The target was the plasmid stabilization system protein from Planctomycetia, possibly a single domain of it.

Target sequence: MKARLTAHTESDLLRAIDWFDRLSLGLGDKFEAEFYLALERVKVNPESFAPDHTGYRPCRLKRFTAVLYFRIDASDVVVVGLFTSGENERGLQNRR

Starting binder sequence: QPSYFSELILIFILDLLQFYDNNPELREGSGLSFKEVLEIAQEVVSDYGDEIRKLADDDDDADAFWQVYDPQQEEFEKKLEEKANQ

Backbone model:
């Protein structure tokens, strides 16, 4: 399936990359790589990720305590958010 | 070049610090300096060294990573509260 990121997700991703890079140069690149590896897992079998209480489908990243949230929109995967450690995913309800 | 084990240690420390930064209730009530918070995060992660080494050696299952992380966050919260009461 094709995948796209909402503007909110792009902002979430840039913020996370910046956080990791400020504390260890090169770690932001590894975070970004894990994000896109997770997205590839979603694109292969998006239905295997059950919706949670947000109504969106979570996919956990490996190595980092971050979760991407997506919906299936006809033939597309739409990533609506990316939440890192301690962030409140309940704000997703306003991102429809 | 740090080993994968050493990289996971750093990532767990950074995950705890990010958790702290994202939770103003923890920051505003503590009176702790950043150095004190960092030291507590390092202490907590060191308590899980055996579990983290196993993650480094084993399969890259995201669920396994999160099973090791969650109790570290709980211990971190406890130690922050203990330090704030000193």
């Amino acid at each position: 399936m094709k995948a796209r990121l909402t503007a909110h997700t792009e902002s979430d991703l840039l913020r996370a990359i910046d956080w990791f890079d400020r504390l260890s140069l090169g770690l932001g690149d590894k975070f970004e790589a894990e994000f896109y590896l997770a997205l590839e897992r979603v694109k292969v079998n998006p239905e295997s990720f059950a919706p949670d209480h947000t109504g969106y489908r979570p996919c956990r990243l490996k190595r980092f305590t971050a979760v991407l949230y997506f919906r299936i929109d006809a033939s597309d995967v739409v990533v609506v958010g990316l939440f890192t450690s301690g962030e409140n995913e309940r704000g997703l309800q306003n991102r429809r | 070049q740090p080993s994968y084990f050493s990289e996971l240690i750093l990532i767990f420390i950074l995950d705890l610090l990010q958790f702290y930064d994202n939770n103003p209730e923890l920051r505003e009530g503590s009176g702790l300096s950043f150095k004190e918070v960092l030291e507590i995060a390092q202490e907590v992660v060191s308590d899980y060294g055996d579990e983290i080494r196993k993650l480094a050696d084993d399969d890259d299952d995201a669920d396994a990573f999160w099973q090791v992380y969650d109790p570290q966050q709980e211990e971190f919260e406890k130690k922050l509260e203990e330090k704030a009461n000193q």

All structures and binding outcomes described here were computed, not measured.

## Round 1: F65L

F65, in the binder's third helix, packed against target residues R63, F64 and T65. The F65L variant was predicted to bind more strongly than the starting design and became the current lead. Leucine kept the same partners, suggesting that a smaller aliphatic side chain suited this loop. Elsewhere, binder W66 and Y69 gained packing against target S85, while binder D15 and N22 lost hydrogen bonds to it.

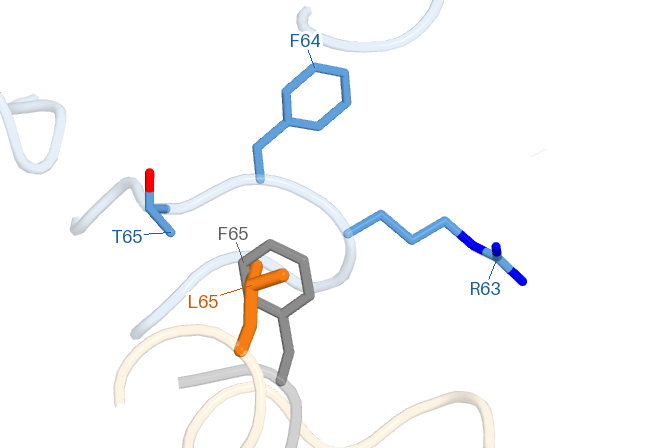
F65L beside target R63, F64 and T65, with the old side chain in gray, the new one in orange and target residues in blue. Here and below, any dashes link polar atoms that lie close in one sampled model; the text follows the consensus of the predictions, so the two can differ.

## Round 2: Y69L

Binder Y69, one turn further along, rested on target T65 and S85. In the model, the binder carrying Y69L underperformed the current lead, and the edit was dropped. Leucine touched the same residues, but may have covered them less well than the broad, hydroxyl-bearing ring.

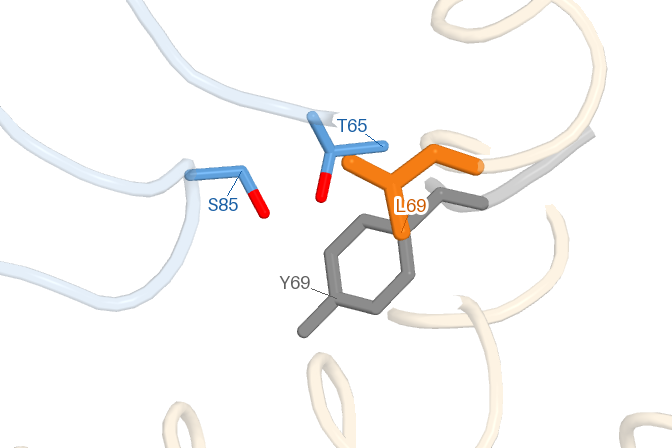
Y69L with target T65 and S85.

## Round 3: W66Y

W66, also in the third helix, lay across target R60, T65, A66, V67 and S85. The W66Y variant was expected to associate less readily than the current lead and was set aside. Tyrosine retained R60 and T65 and hydrogen-bonded to the A66 backbone, but lost packing against A66, V67 and S85. On this background, the new bond apparently did not compensate for the smaller ring.

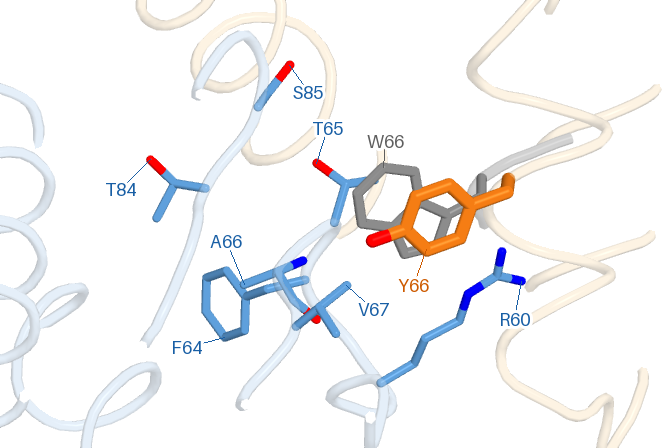
W66Y with target R60, T65, A66, V67, S85 and neighboring residues.

## Round 4: F12I

F12, in the binder's first helix, only grazed target T65. In silico, the affinity of F12I declined relative to the current lead, so phenylalanine stayed. Isoleucine made no persistent target contact, and binder W66 and Y69 lost their packing against target S85. The ring may have supported the binder's own helix packing, though the contacts did not establish a cause.

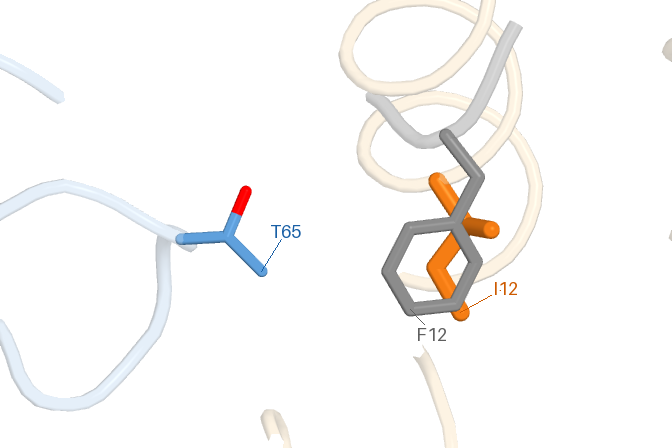
F12I with target T65.

## Round 5: D63E

Binder D63, in the third helix, formed a salt bridge with target R60. Per the model, D63E probably left recognition of the target intact, and the current lead was unchanged. Glutamate preserved the bridge, suggesting that either side-chain length could bring a carboxylate to the arginine.

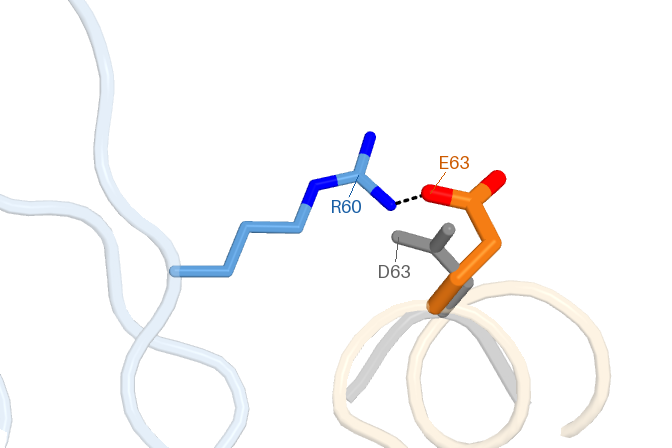
D63E with target R60.

## Round 6: E7Y

E7, early in the first helix, packed against target K30 and formed a salt bridge with it. The E7Y variant was predicted to bind far more weakly than the current lead and was discarded. It could not be placed reliably on the target, so its contacts were unknown. Loss of the charge pair, the bulk of the ring, or both may have been responsible.

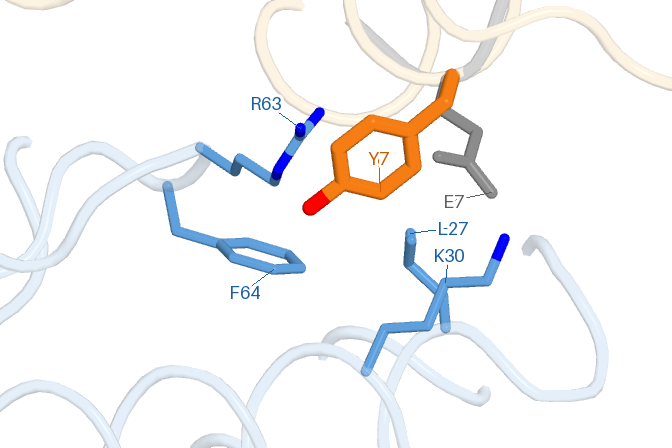
E7Y superimposed on the earlier design's pose, with target L27, K30, R63 and F64.

## Round 7: D15E

D15, midway along the first helix, hydrogen-bonded to target T65 and S85. The binder carrying D15E outperformed the current lead in modelled binding and replaced it. Glutamate bonded to both the side chain and backbone of T65, reached S85 through its own backbone, and packed against target F20, F64 and T65. The extra methylene probably let the carboxylate reach its partners while adding nonpolar contact. Binder D21 also gained packing against target W19.

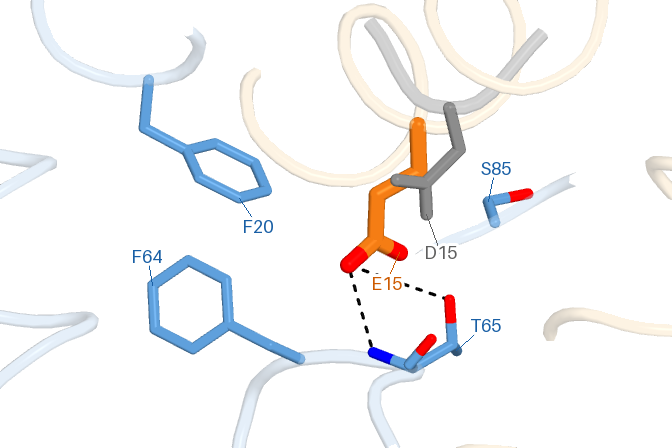
D15E with target F20, F64, T65 and S85.

## Round 8: I11W

Binder I11, in the first helix, packed against target L27 and F64. The I11W variant was expected to associate far less readily than the current lead and was not kept. No dependable binding arrangement emerged. The indole was plausibly too large for the hydrophobic space that isoleucine occupied.

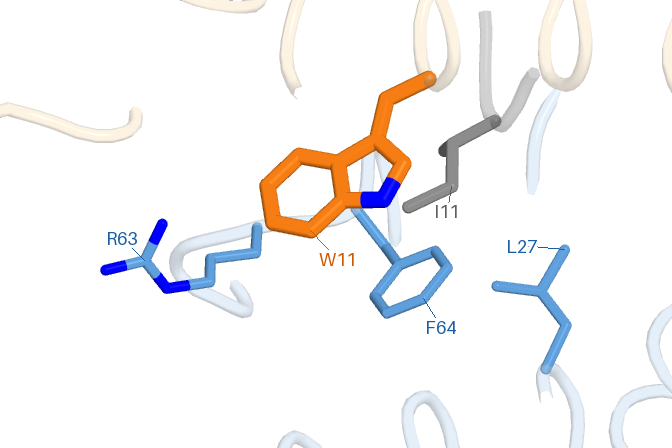
I11W with target L27, R63 and F64.

## Round 9: L14A

L14, in the first helix, packed against target F20 and L23 and made a backbone hydrogen bond to target W19. In silico, the affinity of L14A was on par with the current lead, which was retained. Alanine kept all these partners, suggesting that the helix lay close enough for a methyl group to suffice.

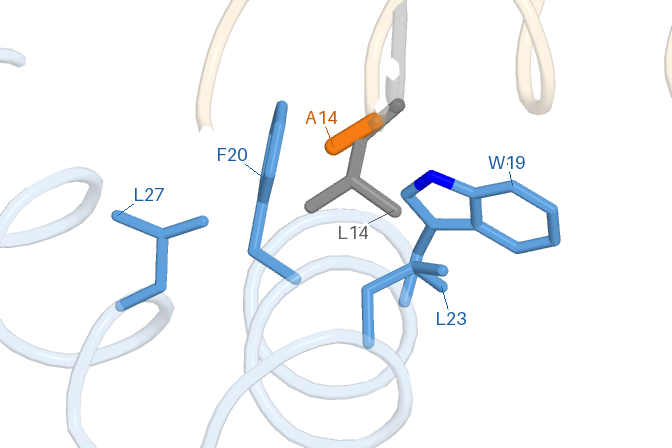
L14A with target W19, F20, L23 and L27.

## Round 10: E15Y/Q18N/D60Y

Binder E15 held target F20, F64, T65 and S85. Binder Q18, a turn away, packed against target W19 and T84 and hydrogen-bonded to T84 and the S85 backbone. D60, in a binder loop, made a salt bridge and a backbone hydrogen bond with target K62.

Per the model, E15Y/Q18N/D60Y probably impaired recognition severely, and none of the edits was kept. The variant's position on the target was uncertain. Removing carboxylates and shortening an amide may have disrupted the polar network, but no edit could be singled out.

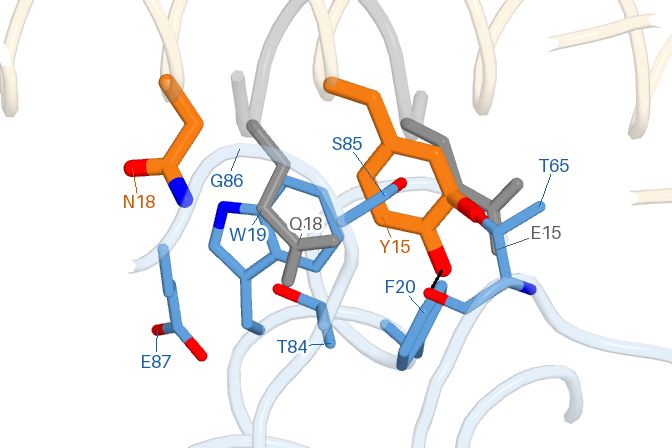
E15Y and Q18N with target W19, F20, T65, T84, S85, G86 and E87.

## Round 11: I11F/E15H/L17W

These first-helix edits replaced I11, which touched target L27 and F64; E15, which bonded to target T65 and S85; and L17, which rested on target W19. The variant was predicted to bind far more weakly than the current lead and was discarded. The model found no reliable placement for it. The added rings may have crowded a closely fitting helix face, although their individual effects could not be separated.

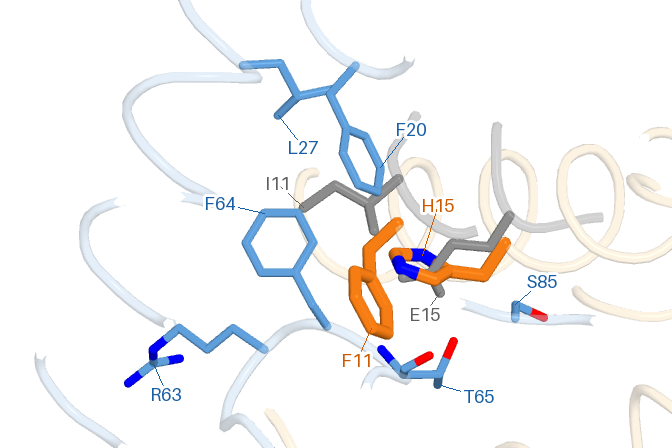
E15H and I11F with target F20, L27, R63, F64, T65 and S85.

## Round 12: Y69E

In the current lead, binder Y69 packed against target T65 and hydrogen-bonded to target S85. The binder carrying Y69E fell far short of that lead in modelled binding, and tyrosine was retained. Glutamate kept both interactions, so the contacts alone did not explain so large a decline, though binder L65 lost its packing against target T65. Together with Y69L, the result suggested that the aromatic ring mattered, with a partly buried charge perhaps adding a penalty.

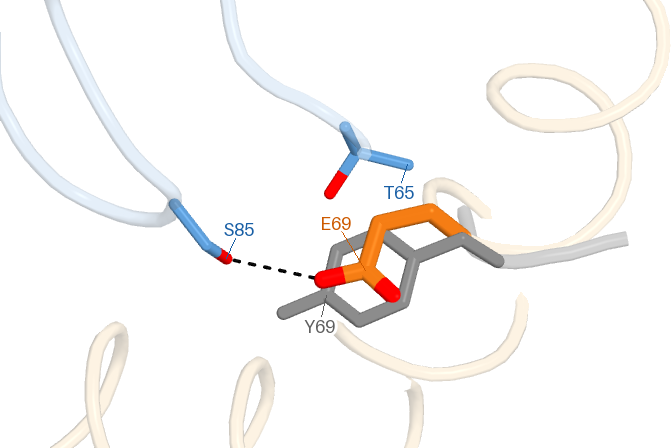
Y69E with target T65 and S85.

## Round 13: W66Y

W66Y was made again, now on the background containing D15E, where tryptophan packed against target R60, T65, A66 and V67. The variant was expected to associate about as readily as the current lead and was not adopted. Tyrosine again kept R60 and T65 and exchanged packing on A66 and V67 for a hydrogen bond to the A66 backbone. Unlike in round 3, there was no contact from this position to target S85 to lose, which may explain the milder result.

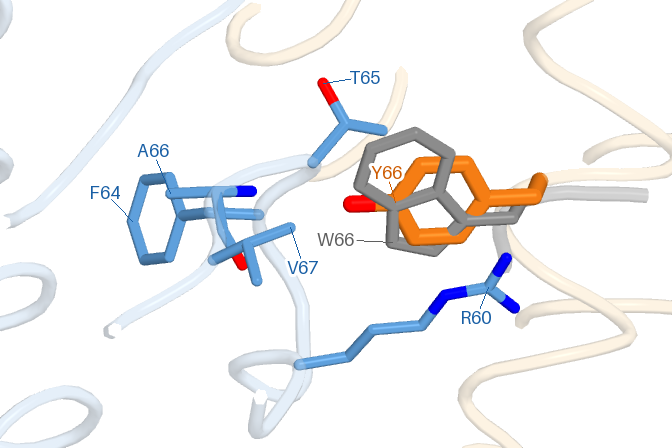
W66Y with target R60, F64, T65, A66 and V67.

## Round 14: L8I

L8, in the first helix, made only glancing contact with target R63. In silico, L8I matched the affinity of the current lead, which stayed in place. Isoleucine had no stable target contact, and so marginal an interaction probably cost little to lose.

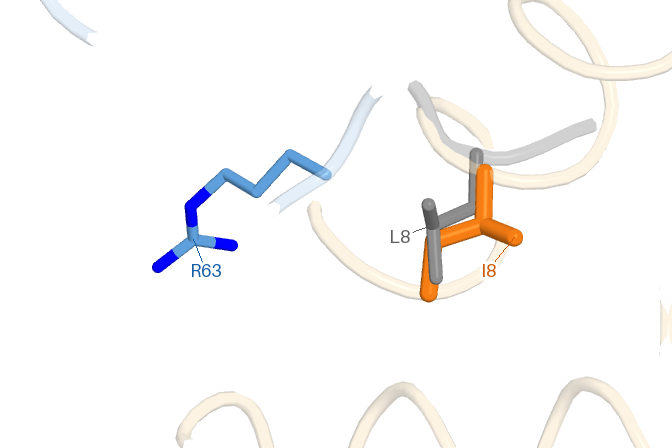
L8I with target R63.

## Round 15: S3A/L8F/D59P

Neither binder S3, at the start of the first helix, nor D59, in the loop before the third, contacted the target consistently, while L8 brushed target R63. Per the model, S3A/L8F/D59P probably enhanced recognition, and the variant became the current lead.

Binder A3 remained out of contact, but F8 and P59 both packed against target R63, and P59 added a backbone hydrogen bond to it. An aromatic ring can lie favorably against arginine, and proline may have stiffened the loop, but no edit was tested alone.

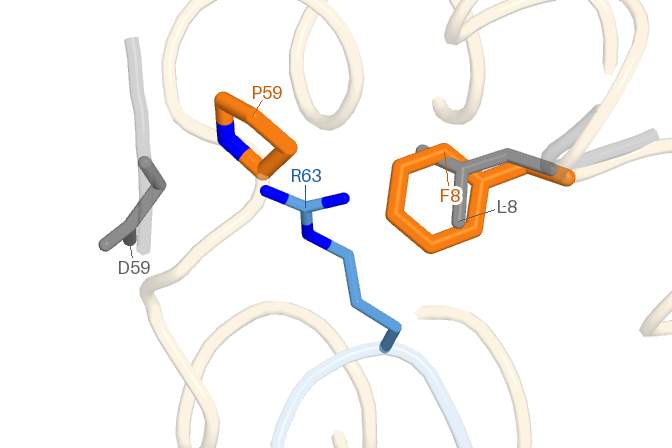
D59P and L8F with target R63.

## Round 16: A62I

A62, near the start of the third helix, lightly touched target R60 and L61. The A62I variant was predicted to bind more strongly than the current lead and was carried forward. Isoleucine packed against target R60, L61 and K62, probably filling space beside the leucine and the aliphatic stems of the basic residues.

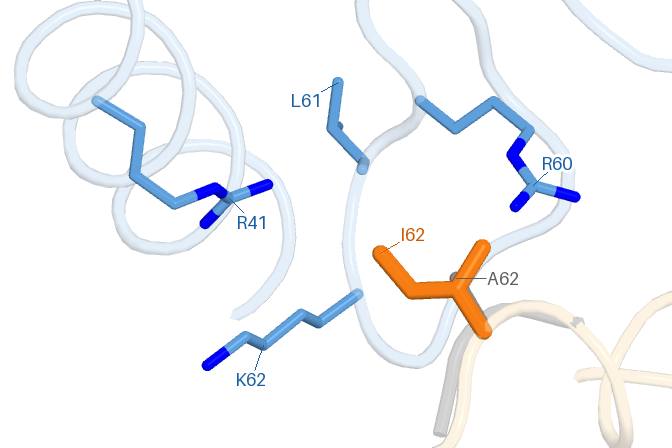
A62I with target R41, R60, L61 and K62.

## Resulting design and target preferences

The best design carried S3A/L8F/D15E/D59P/A62I/F65L. It had a confidently modelled interface and was predicted to bind far more strongly than the starting design.

Final binder sequence: QPAYFSEFILIFILELLQFYDNNPELREGSGLSFKEVLEIAQEVVSDYGDEIRKLADDPDDIDALWQVYDPQQEEFEKKLEEKANQ

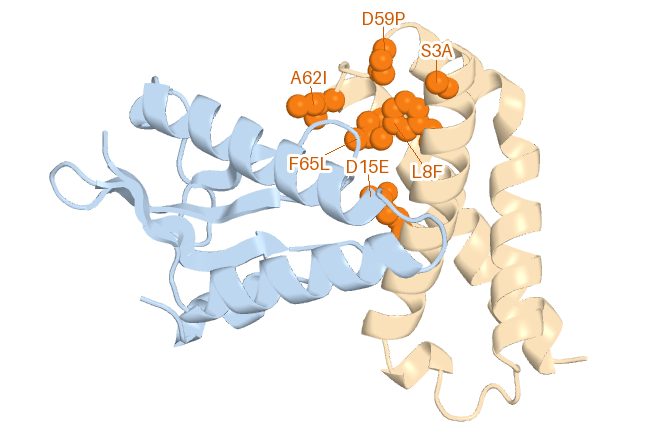
The whole final complex, with the target in pale blue, the binder in pale orange and side chains that differ from the start as orange spheres.

Along the binder's first helix, the predictions favored glutamate at position 7, paired with target K30; isoleucine at 11, against target L27 and F64; and glutamate at 15, bonded to target T65. Phenylalanine was preferred to isoleucine at 12, while 14 tolerated alanine. Binder Q18, F19 and N22 engaged the target loop from T84 to E87, though none was varied alone.

Around the target's R60–V67 segment, the predictions favored isoleucine at binder position 62, leucine at 65 and tyrosine at 69. Either acidic residue served at 63, opposite target R60. Tryptophan was the safer choice at 66, since tyrosine matched it on only one background. Binder F8 and P59, both against target R63, were favored as part of a combined change with S3A.

The predictions argued against tyrosine at binder position 7, tryptophan at 11, leucine or especially glutamate at 69, and combinations that placed a ring at 15. Overall, they favored preserving the acidic contacts and adding bulk where the target left room.